Target, a STAS domain-containing protein from bacteria: MLRIQRSSNPGVVFSLSGRIEIEDVTELQRLLSLEAAGQGVALDLQDITLVDRDAVKFLARCEAESIELENCPAYVRQWIAAERNRRSQPMRRTAERGVPRTDQS
Starting design, an antibody Fv, VH then VL: VH: QVQLVESGGGVVQPGRSLRLSCAASGFTISKAESHWVRQAPGKGLEWVAVILAKSEATSYIESVKGRFTISRDNSKNTLYLQMNSLRVEDTAVYYCALEYNGPDVDTFNWGQGTLVTVSS VL: DVVMTQSPLSLAVTLGQPASISCRSTQSLVSPIIELRVNWFQQRPGQSPRRLIYKASNRDSGVPDRFSGSESGTDFTLKISRVEAEDVGLYYCMQSTRMPSTFGQGTKVEIK

Predicted structure:
């Protein structure tokens, strides 16, 4: 289950703990819709234990749109990098809901 | 069938308070974004407030901030609007609405509305 | 806040003829992160609103196929291909992409 805490000092930071799944992506998008256009926003991933493929796609889009990913775990960083490589190349589709390859949490 | 039934409207003097309720059936209210929307007599629709499904984060129009509070009680499957320091310009029919964006289906359901009249 | 401006505010249409209502946002609602949420609602005389179109172009369940929605930049359009007597009423666009949500002023559709 994803837990979210918002803080503002001076930019807005959403501290995320637990798992990020498709329903959580939707909720995060709605939280972002509450923030003013141009407001600096960061996601703190220190306590994230698991992300699925939809979460990885969302996080990659956040970075492309200048939302900072703070304290991103190495395995999440690797999955984001793979997702960016897939988007920059015409390539065959991989399994959409693969079993997590490395589960440390 | 999703049904939303508003209640709690009435006639009150400026400066007084009212609490509106919206009882939901046929849908679990905590799965949806819950909205209050008002319509002054002979006027258009005006969005008032939202409470998000999981996080319960809220947002309000500027004219009601500090006076109105949206909340919900998931055990009663009921949405509320606490309206304090009411003004004549708050006179309207108040609708609740549930907006659900699920993986398979999107829905947007409205209640029948409850009339709030603020007058001396 | 995003302002949604509807045009026209009043529309008299002959039965069986098409109708078109536009809605323009003051800001782009396109985002790679935040999903577009532009809805069209119908409010028949004396009734609560009902949604016709969601996400600018998707017809809601139970809505006749004579209703369609489209977008181009900051312009959103609701079309009725053949107006019927039951289509009399008020029509509103609403955006929820950027909070606070905002409605257009409304368009009154009537039969001439």
């Amino acid at each position: 289950m994803l837990r979210i805490q918002r803080s503002s000092n001076p930019g807005v930071v959403f501290s995320l703990s637990g798992r990020i799944e498709i329903e959580d992506v939707t909720e995060l998008q709605r939280l972002l819709s509450l923030e003013a256009a141009g407001q600096g926003v960061a996601l703190d991933l220190q306590d994230i234990t698991l992300v699925d493929r939809d979460a990885v796609k969302f996080l990659a889009r956040c970075e492309a749109e200048s939302i900072e990913l703070e304290n991103c775990p190495a395995y999440v960083r690797q999955w984001i990098a793979a997702e960016r490589n897939r988007r920059s190349q015409p390539m065959r589709r991989t399994a959409e809901r693969g079993v997590p390859r490395t589960d440390q949490s | 069938q999703v049904q939303l039934v508003e209640s709690g409207g009435g006639v009150v003097q400026p400066g007084r308070s009212l609490r509106l309720s919206c009882a939901a059936s046929g849908f679990t209210i905590s799965k949806a974004e819950s909205h209050w929307v008002r319509q002054a007599p002979g006027k258009g629709l005006e969005w008032v407030a939202v409470i998000l499904a999981k996080s319960e984060a809220t947002s309000y129009i500027e004219s009601v901030k500090g006076r109105f509070t949206i909340s919900r009680d998931n055990s009663k499957n009921t949405l509320y609007l606490q309206m304090n320091s009411l003004r004549v310009e708050d006179t309207a029919v108040y609708y609740c609405a549930l907006e659900y964006n699920g993986p398979d289906v999107d829905t947007f359901n409205w209640g029948q509305g409850t009339l709030v009249t603020v007058s001396s | 806040d995003v302002v949604m401006t509807q045009s026209p505010l009043s529309l008299a249409v002959t039965l069986g003829q098409p109708a078109s209502i536009s809605c323009r946002s003051t800001q782009s609602l396109v985002s790679p992160i935040i999903e577009l949420r532009v809805n069209w609602f119908q409010q028949r005389p004396g009734q609560s609103p009902r949604r016709l179109i969601y996400k600018a172009s998707n017809r809601d369940s139970g809505v006749p196929d004579r209703f369609s929605g489209s977008e181009s930049g900051t312009d959103f359009t609701l079309k009725i291909s053949r107006v019927e007597a039951e289509d009399v009423g008020l029509y509103y666009c609403m955006q929820s992409t950027r909070m606070p949500s905002t409605f257009g002023q409304g368009t009154k559709v009537e039969i001439k």

Residues are numbered sequentially along each chain, so antibody numbers may differ from the usual schemes. The site is mostly helical. Target Glu23, Asp24 and Glu27 give it an acidic side, Arg30 a positive charge near the middle, and Leu31, Leu32 and Leu34 a greasy stretch. Beyond lie Phe58, Arg61, Cys62 and Glu65. VH reaches the acidic side and Arg30; VL covers Arg30, the leucines and the far helix.

Nobody has measured binding here: structures and outcomes alike come from a prediction model. Each variant is compared with the reference, the best design so far, and replaces it only if it is predicted to be better.

Start with VH Ser55, in the second VH loop, where backbone and side chain both hydrogen-bond target Glu27. VH Ser59 only grazes Leu34, and VL Arg37 lies against Arg30, a like charge. Does the variant with VH S55V, VH S59R and VL R37Y favour binding or disfavour it?

Result: Disfavours it, by a large predicted margin; the reference stays. Val55 keeps the backbone bond but loses the side-chain one, touching Ile4 and Leu31 instead. Arg59 gains a hydrogen bond to Leu34's backbone, and Tyr37 still covers Arg30. A likely factor is that valine cannot replace serine's polar contact with Glu27.

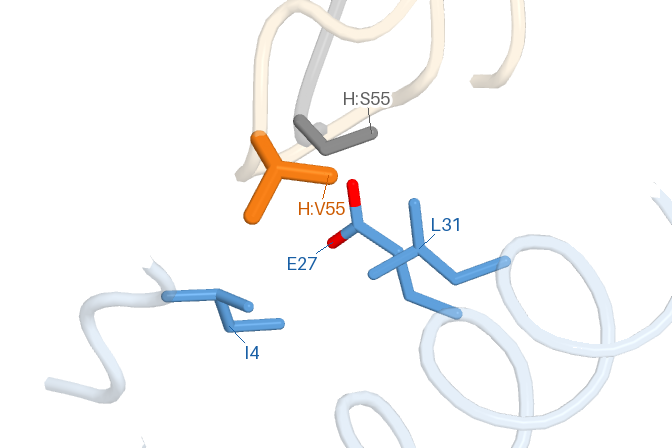
Close-up of VH S55V with target Ile4, Glu27 and Leu31; the old side chain is gray, the new one orange and the target blue. Dashes in these pictures mark polar contacts in a single prediction; some don't hold up in repeat predictions, and the text doesn't count them.

Now three VH positions. Glu33 forms a salt bridge with target Arg30, Leu52 rests on Arg30 and Leu31, and Lys54 pairs with Glu23 and Asp24 while its backbone hydrogen-bonds Glu27. Would the E33W, L52R, K54H variant be a stronger or a weaker candidate for binding the target?

Result: Weaker, it seems, and far weaker in the prediction; the reference stays. The model finds no placement it trusts, so there are no new contacts to read. One plausible problem is putting a positive arginine near Arg30 while removing the negative Glu33.

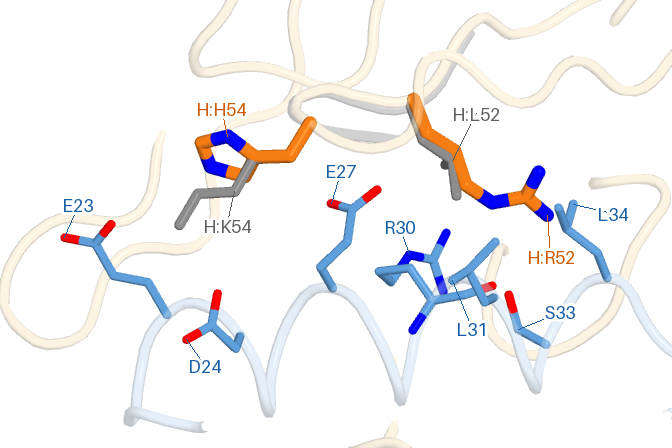
VH K54H and L52R, with the variant laid onto the earlier design's pose, near target Glu23, Asp24, Glu27, Arg30, Leu31, Ser33 and Leu34.

Return to VH Ser55 and its two hydrogen bonds to Glu27, and add two VL first-loop residues: Ile34, against target Leu32 and Ser33, and Arg37, against Arg30. Honestly, is the VH S55P, VL I34T, VL R37F variant bad news for binding?

Result: Yes, predicted binding suffers badly, and the reference stays. Again the model offers no reliable pose. Proline has no side-chain hydrogen-bonding group, which may cost the Glu27 contact, but the three swaps cannot be separated.

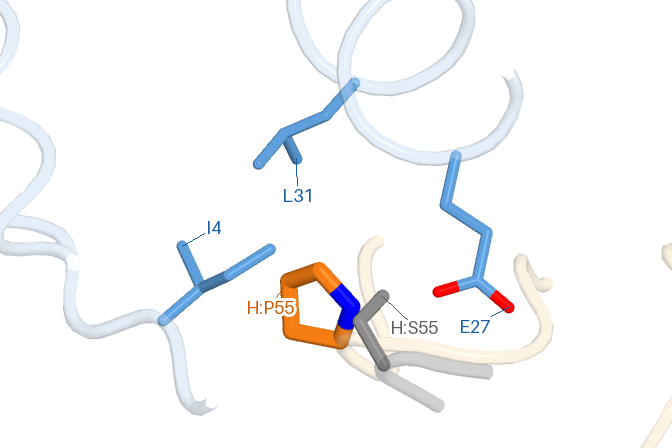
Close-up of VH S55P with target Ile4, Glu27 and Leu31.

A gentler pair: VH Thr58 just grazes target Leu34, and VL Ile34 sits on Leu32 and Ser33. When comparing with the reference, could you kindly tell me if the VH T58Y, VL I34V version has improved binding to the target?

Result: No, predicted binding has declined. The reference stays. Tyr58 still only grazes Leu34, while Val34 keeps Ser33 but gives up Leu32. Valine is smaller than isoleucine, so lost greasy contact is a reasonable inference.

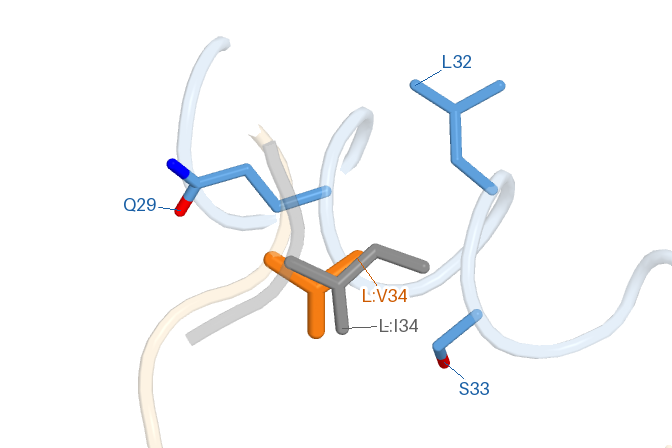
Close-up of VL I34V with target Gln29, Leu32 and Ser33.

VL Ile33 hydrogen-bonds target Gln29 through its backbone and nestles among Phe58, Cys62, Glu65 and Ile67. VH Ala57 lightly meets Leu31 and Leu34; VL Arg98 lightly meets Ser33. Comment on whether VH A57V, VL I33T and VL R98W together favour or disfavour binding to the target.

Result: The variant is predicted to disfavour binding, and the reference stays. Val57 and Trp98 both gain contact, yet Thr33, though it keeps the backbone bond, no longer reaches Phe58 or Ile67. A more polar side chain probably suits that greasy edge less well.

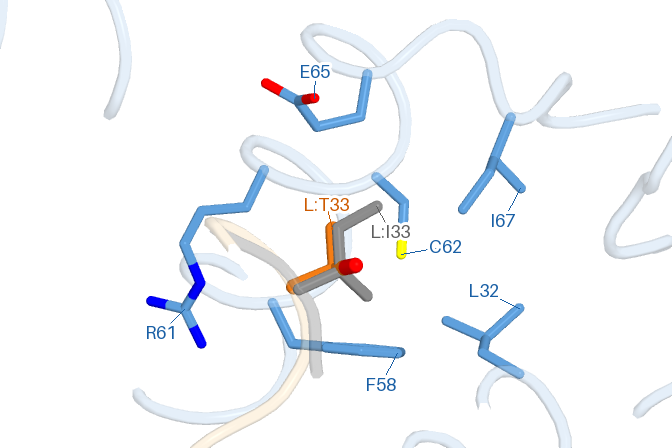
Close-up of VL I33T with target Leu32, Phe58, Arg61, Cys62, Glu65 and Ile67.

In the third VL loop, Ser96 hydrogen-bonds target Arg30 through its backbone, and Arg98 grazes Ser33. Does the VL S96R, R98K variant favour binding or disfavour it?

Result: Neither, it seems: the prediction is about level, and the reference stays. Arg96 keeps the backbone bond but brings a like charge near Arg30; Lys98 loses steady contact. Since that bond belongs to the backbone, it can survive a change of side chain.

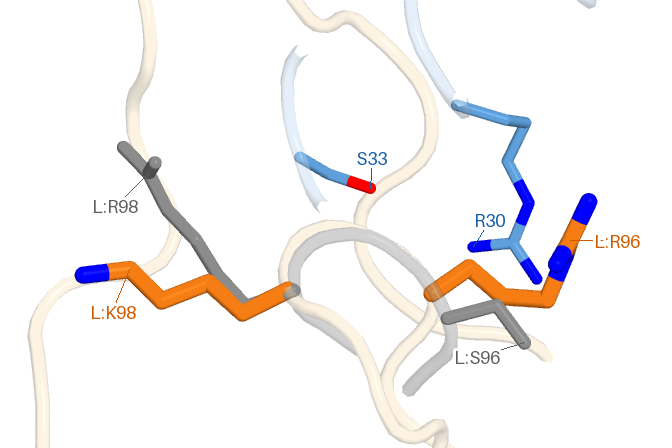
VL S96R and R98K, with the old binder laid onto the new pose, near target Arg30 and Ser33.

Consider charge and length. VH Glu33 bridges to target Arg30, VL Ile34 covers Leu32 and Ser33, and VL Arg37 lies on Arg30. Would the VH E33D, VL I34T, VL R37K variant be a stronger or a weaker candidate for binding the target?

Result: Weaker, it seems, by a large predicted margin; the reference stays. Asp33 keeps the salt bridge but now sits near the like-charged Glu27. Thr34 trades Leu32 for Gln29, and Lys37 no longer rests on Arg30. Less greasy contact may contribute, though no single swap can be blamed.

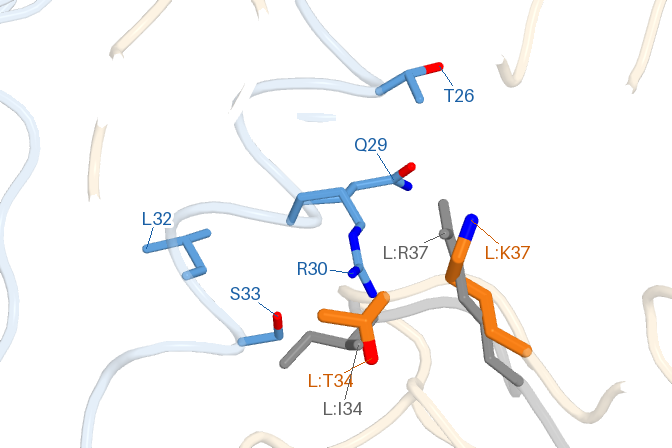
Close-up of VL I34T and R37K with target Thr26, Gln29, Arg30, Leu32 and Ser33.

VH Lys54 has salt bridges to target Glu23 and Asp24, plus a backbone hydrogen bond to Glu27. VL Val38 has no steady target contact. Is the VH K54M, VL V38L variant bad news for binding?

Result: No, it's neutral news: predicted binding is about the same, and the reference stays. Met54 loses both salt bridges but keeps the backbone bond and its contact with Glu27. Leu38 still touches nothing. The salt bridges may therefore add little overall.

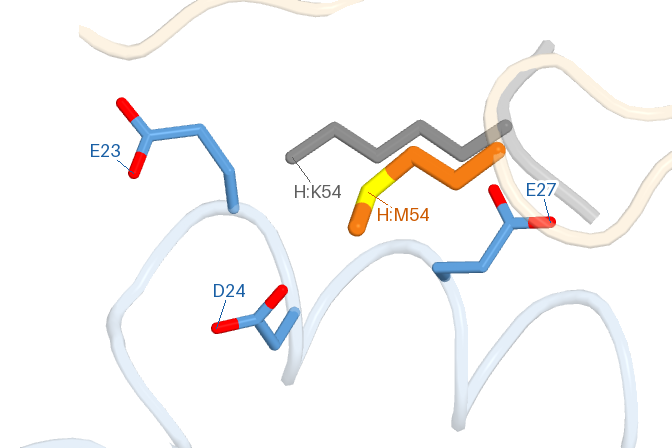
Close-up of VH K54M with target Glu23, Asp24 and Glu27.

Three contact residues change next. VH Leu52 lies on target Arg30 and Leu31; VL Ile33 fills the area around Phe58 and Cys62; VL Met99 covers Ser33 and Leu34, with a backbone-to-backbone hydrogen bond to Ser33. Against the reference, has the VH L52N, VL I33M, VL M99Y version improved binding to the target?

Result: No, predicted binding has declined sharply, and the reference stays. The model gives no dependable pose. Polar asparagine is a poor substitute for leucine's greasy contact, which may be part of the cause.

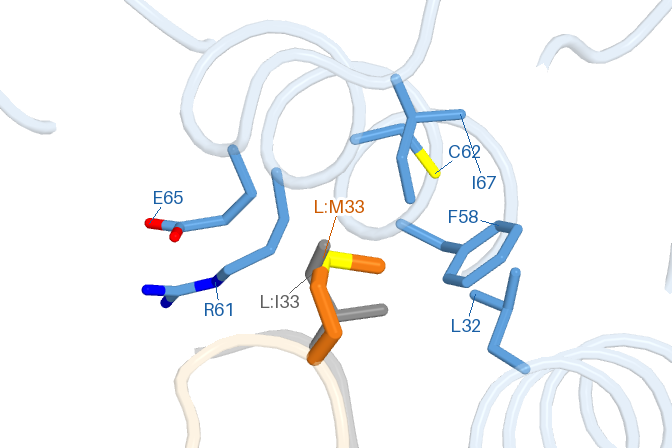
Close-up of VL I33M with target Leu32, Phe58, Arg61, Cys62, Glu65 and Ile67.

Keep watching VH Leu52, on target Arg30 and Leu31, and pair it with VL Arg98, which grazes Ser33. Comment on whether VH L52Q with VL R98A favours or disfavours binding to the target.

Result: It is predicted to disfavour binding; the reference stays. Gln52 touches Glu27 and Arg30 but leaves Leu31, and Ala98 touches nothing steadily. VL Met99 also loses its backbone bond to Ser33. Swapping a greasy side chain for a polar one beside Leu31 is a likely cost.

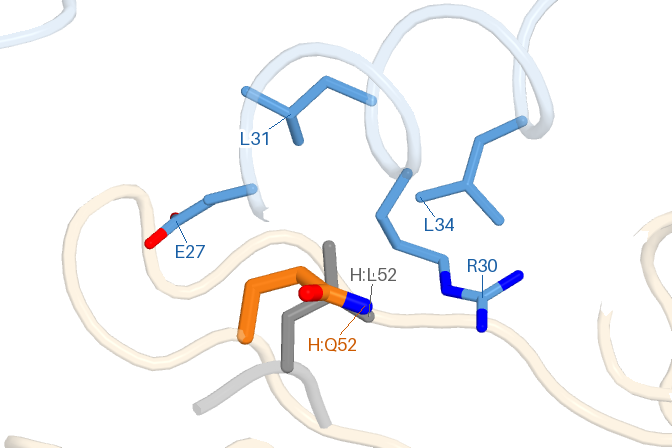
Close-up of VH L52Q with target Glu27, Arg30, Leu31 and Leu34.

VH Lys54 again has its salt bridges to target Glu23 and Asp24, and VL Met99 its place on Ser33 and Leu34. Does the VH K54L, VL M99F variant favour binding or disfavour it?

Result: Favours it, in the prediction, so both swaps carry forward into a new reference. Leu54 keeps the backbone bond and contact with Glu27 without the salt bridges. Phe99 keeps its earlier contacts and adds Arg30, where a broad aromatic ring can lie against the charged side chain. The two swaps' shares remain unknown.

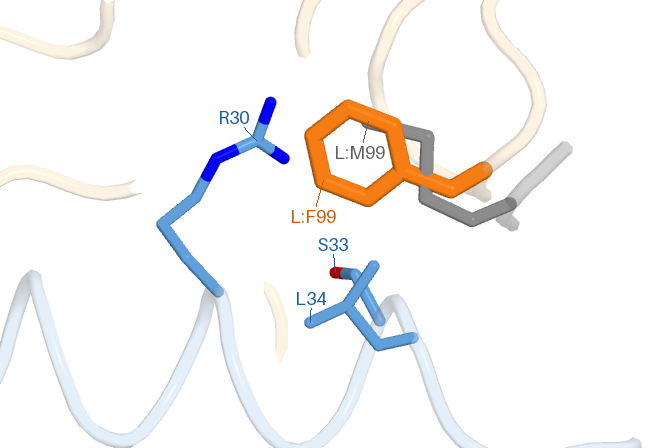
Close-up of VL M99F with target Arg30, Ser33 and Leu34.

In this reference, VH Leu52 touches target Glu27, Arg30, Leu31 and Leu34, while VL Ile33 covers Arg61, Cys62, Glu65 and Ile67. Would the VH L52D, VL I33G variant be a stronger or a weaker candidate for binding the target?

Result: Weaker, it seems, and far weaker as modelled; the reference stays. No trustworthy pose emerges. Aspartate puts a negative charge near Glu27 and glycine removes a whole side chain, so either could plausibly hurt.

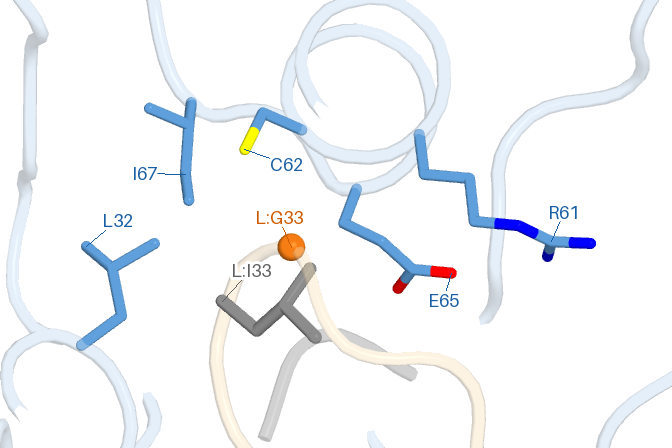
Close-up of VL I33G with target Leu32, Arg61, Cys62, Glu65 and Ile67.

VH Glu33 bridges to target Arg30, VH Leu52 spans Glu27 to Leu34, and VL Arg37 rests on Arg30. Is the VH E33Y, VH L52S, VL R37I variant bad news for binding?

Result: Yes, predicted binding suffers greatly; the reference stays. Tyr33 covers Glu27 and Arg30 and hydrogen-bonds Leu31's backbone, and Ile37 still meets Arg30. But Ser52 only grazes its neighbours, and VH Ser55 loses both bonds to Glu27. Serine is probably too small and polar to do leucine's work.

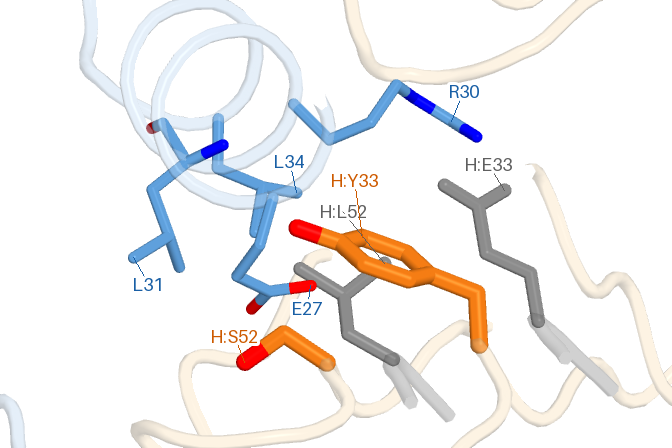
Close-up of VH L52S and E33Y with target Glu27, Arg30, Leu31 and Leu34.

VH Glu33 holds target Arg30, VH Leu54 sits on Glu27, and VL Ser96 gives Arg30 a backbone hydrogen bond. Set beside the reference, has the VH E33W, VH L54R, VL S96Q version improved binding to the target?

Result: No, predicted binding has declined, and the reference stays. Arg54 gains a salt bridge with Asp24, and Trp33 a hydrogen bond to Glu27. Against that, the Glu33 salt bridge and the Ser96 bond disappear, as does VL Phe99's backbone bond to Ser33. Losing the charge pair with Arg30 may matter.

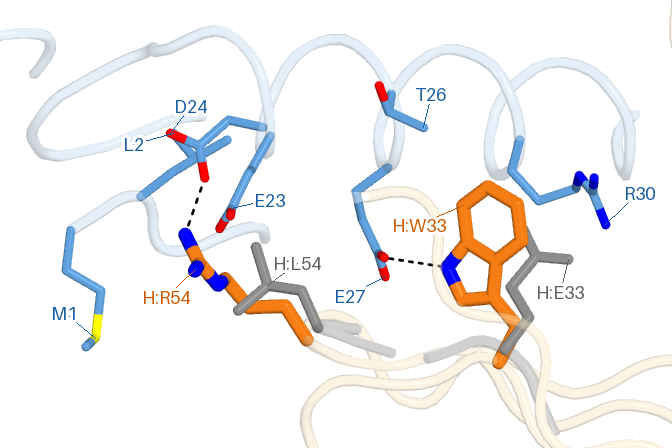
Close-up of VH L54R and E33W with target Met1, Leu2, Glu23, Asp24, Thr26, Glu27 and Arg30.

What if side chains are simply removed? VH Ser55 has two hydrogen bonds to target Glu27 and touches Leu31; VH Ala57 grazes Leu31 and Leu34. Comment on whether VH S55G with A57G favours or disfavours binding to the target.

Result: It is predicted to disfavour binding; the reference stays. Gly55 has neither bond to Glu27 and merely grazes Leu31, while Gly57 grazes only Leu34. Glycine has no side chain to hydrogen-bond with, which fits the loss.

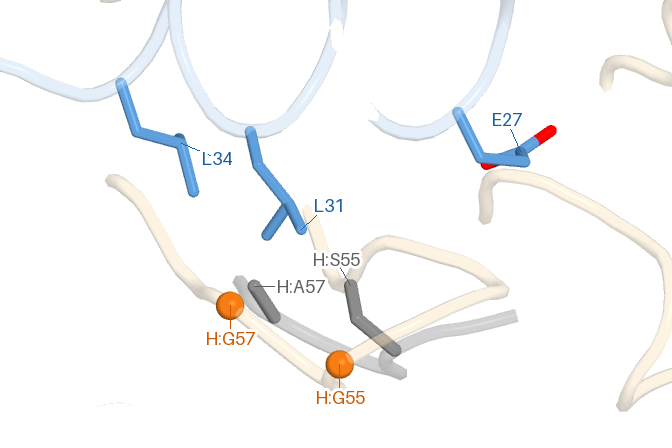
Close-up of VH S55G and A57G with target Glu27, Leu31 and Leu34.

Now larger and smaller together. VH Ser55 bonds target Glu27, VL Ile34 lies on Leu32, and VL Phe99 covers Arg30, Ser33 and Leu34. Does the VH S55Y, VL I34V, VL F99Y variant favour binding or disfavour it?

Result: Disfavours it, strongly in the prediction; the reference stays. Tyr55 touches Ile4 and Leu31 but loses both Glu27 bonds. Val34 holds Leu32 and adds Ser33; Tyr99 drops Arg30. Tyrosine's bulk may be too much at VH 55.

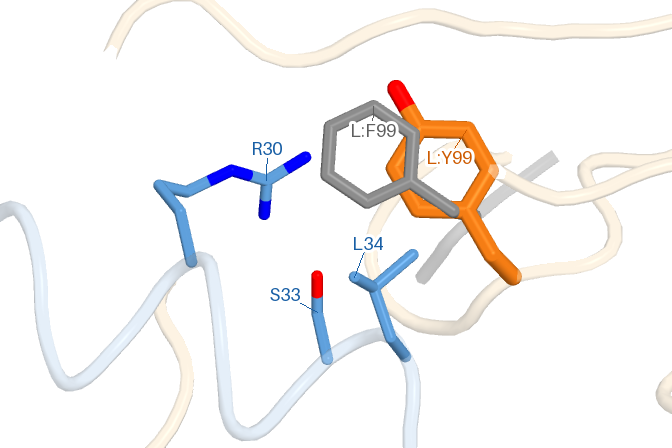
Close-up of VL F99Y with target Arg30, Ser33 and Leu34.

VH Ser55 returns with its Glu27 bonds, alongside VL Ile33, which meets target Arg61, Cys62, Glu65 and Ile67, and VL Glu35, which grazes Gln29. Would the VH S55T, VL I33V, VL E35P variant be a stronger or a weaker candidate for binding the target?

Result: Stronger, it seems, as predicted, so all three swaps join the reference. Thr55 keeps both Glu27 bonds and adds contact with Ile4. Val33 keeps its backbone bond to Gln29 and loses only Ile67, while Pro35 now rests on Gln29. Threonine offers serine's hydroxyl plus a methyl group, a plausible advantage, though the credit is shared.

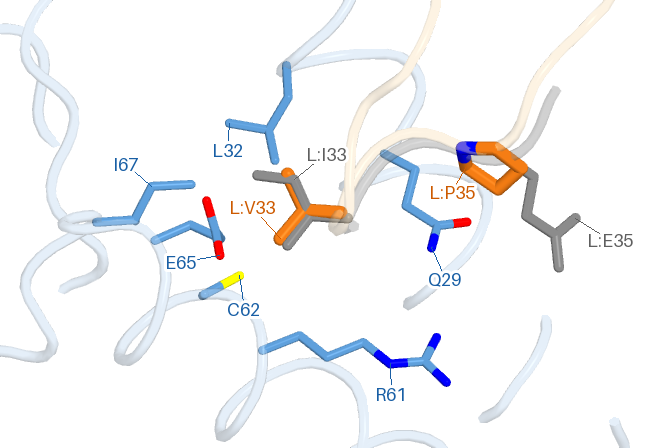
Close-up of VL I33V and E35P with target Gln29, Leu32, Arg61, Cys62, Glu65 and Ile67.

Finally, two VL residues: Ile34, on target Leu32, and Phe99, on Arg30, Ser33 and Leu34. Is the I34F, F99Y variant bad news for binding?

Result: Yes, predicted binding suffers badly, and the reference stays. Phe34 touches Leu32 and Ser33, and Tyr99 even gains a hydrogen bond to Arg30 while losing contact with Ser33's side. VL Thr97 also loses its backbone bond to Ser33. These modest changes do not fully explain so large a fall.

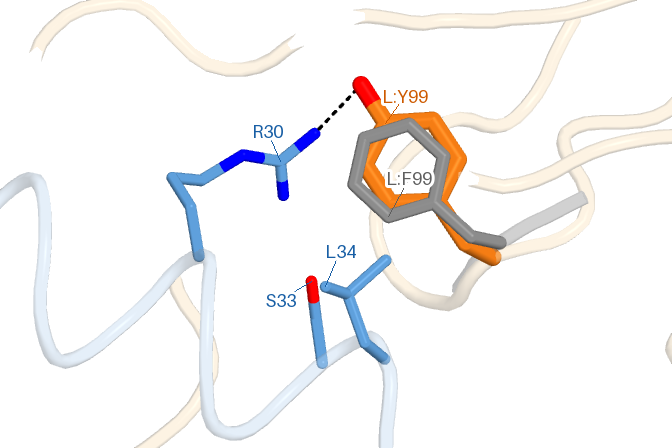
Close-up of VL F99Y with target Arg30, Ser33 and Leu34.

The overall best is therefore the reference carrying VH K54L and S55T with VL I33V, E35P and M99F, predicted to be far better than the starting design: VH: QVQLVESGGGVVQPGRSLRLSCAASGFTISKAESHWVRQAPGKGLEWVAVILALTEATSYIESVKGRFTISRDNSKNTLYLQMNSLRVEDTAVYYCALEYNGPDVDTFNWGQGTLVTVSS VL: DVVMTQSPLSLAVTLGQPASISCRSTQSLVSPVIPLRVNWFQQRPGQSPRRLIYKASNRDSGVPDRFSGSESGTDFTLKISRVEAEDVGLYYCMQSTRFPSTFGQGTKVEIK

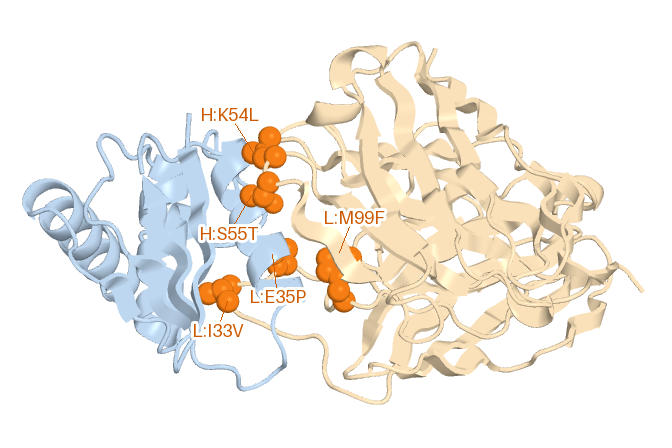
The whole final complex, target pale blue and binder pale orange, with the side chains that differ from the start as orange spheres.

What does this target want from a binder? The predictions favour a greasy residue at VH 52, beside Leu31 and Leu34: leucine stays, and every variant with a polar or charged replacement falls. At VH 33 they favour glutamate, paired with Arg30; aspartate, tyrosine and tryptophan appear only in declining variants. VH 55 wants a small side chain with a hydroxyl to bond Glu27, threonine or serine, rather than valine, proline, glycine or tyrosine. VH 54 tolerates a greasy residue despite its acidic neighbours, so an obvious salt bridge is not always worth keeping.

On VL, position 33 suits isoleucine or valine; threonine, methionine and glycine all feature in falls. Isoleucine remains the choice at 34, and phenylalanine at 99, where tyrosine never appears in a successful variant. Proline at 35 is promising but tried only once. Arginine stays at 37 despite facing Arg30, though its replacements were never tested alone. Position 96 works mainly through its backbone. Most swaps came in company, so these are leanings of a model, waiting for an experiment.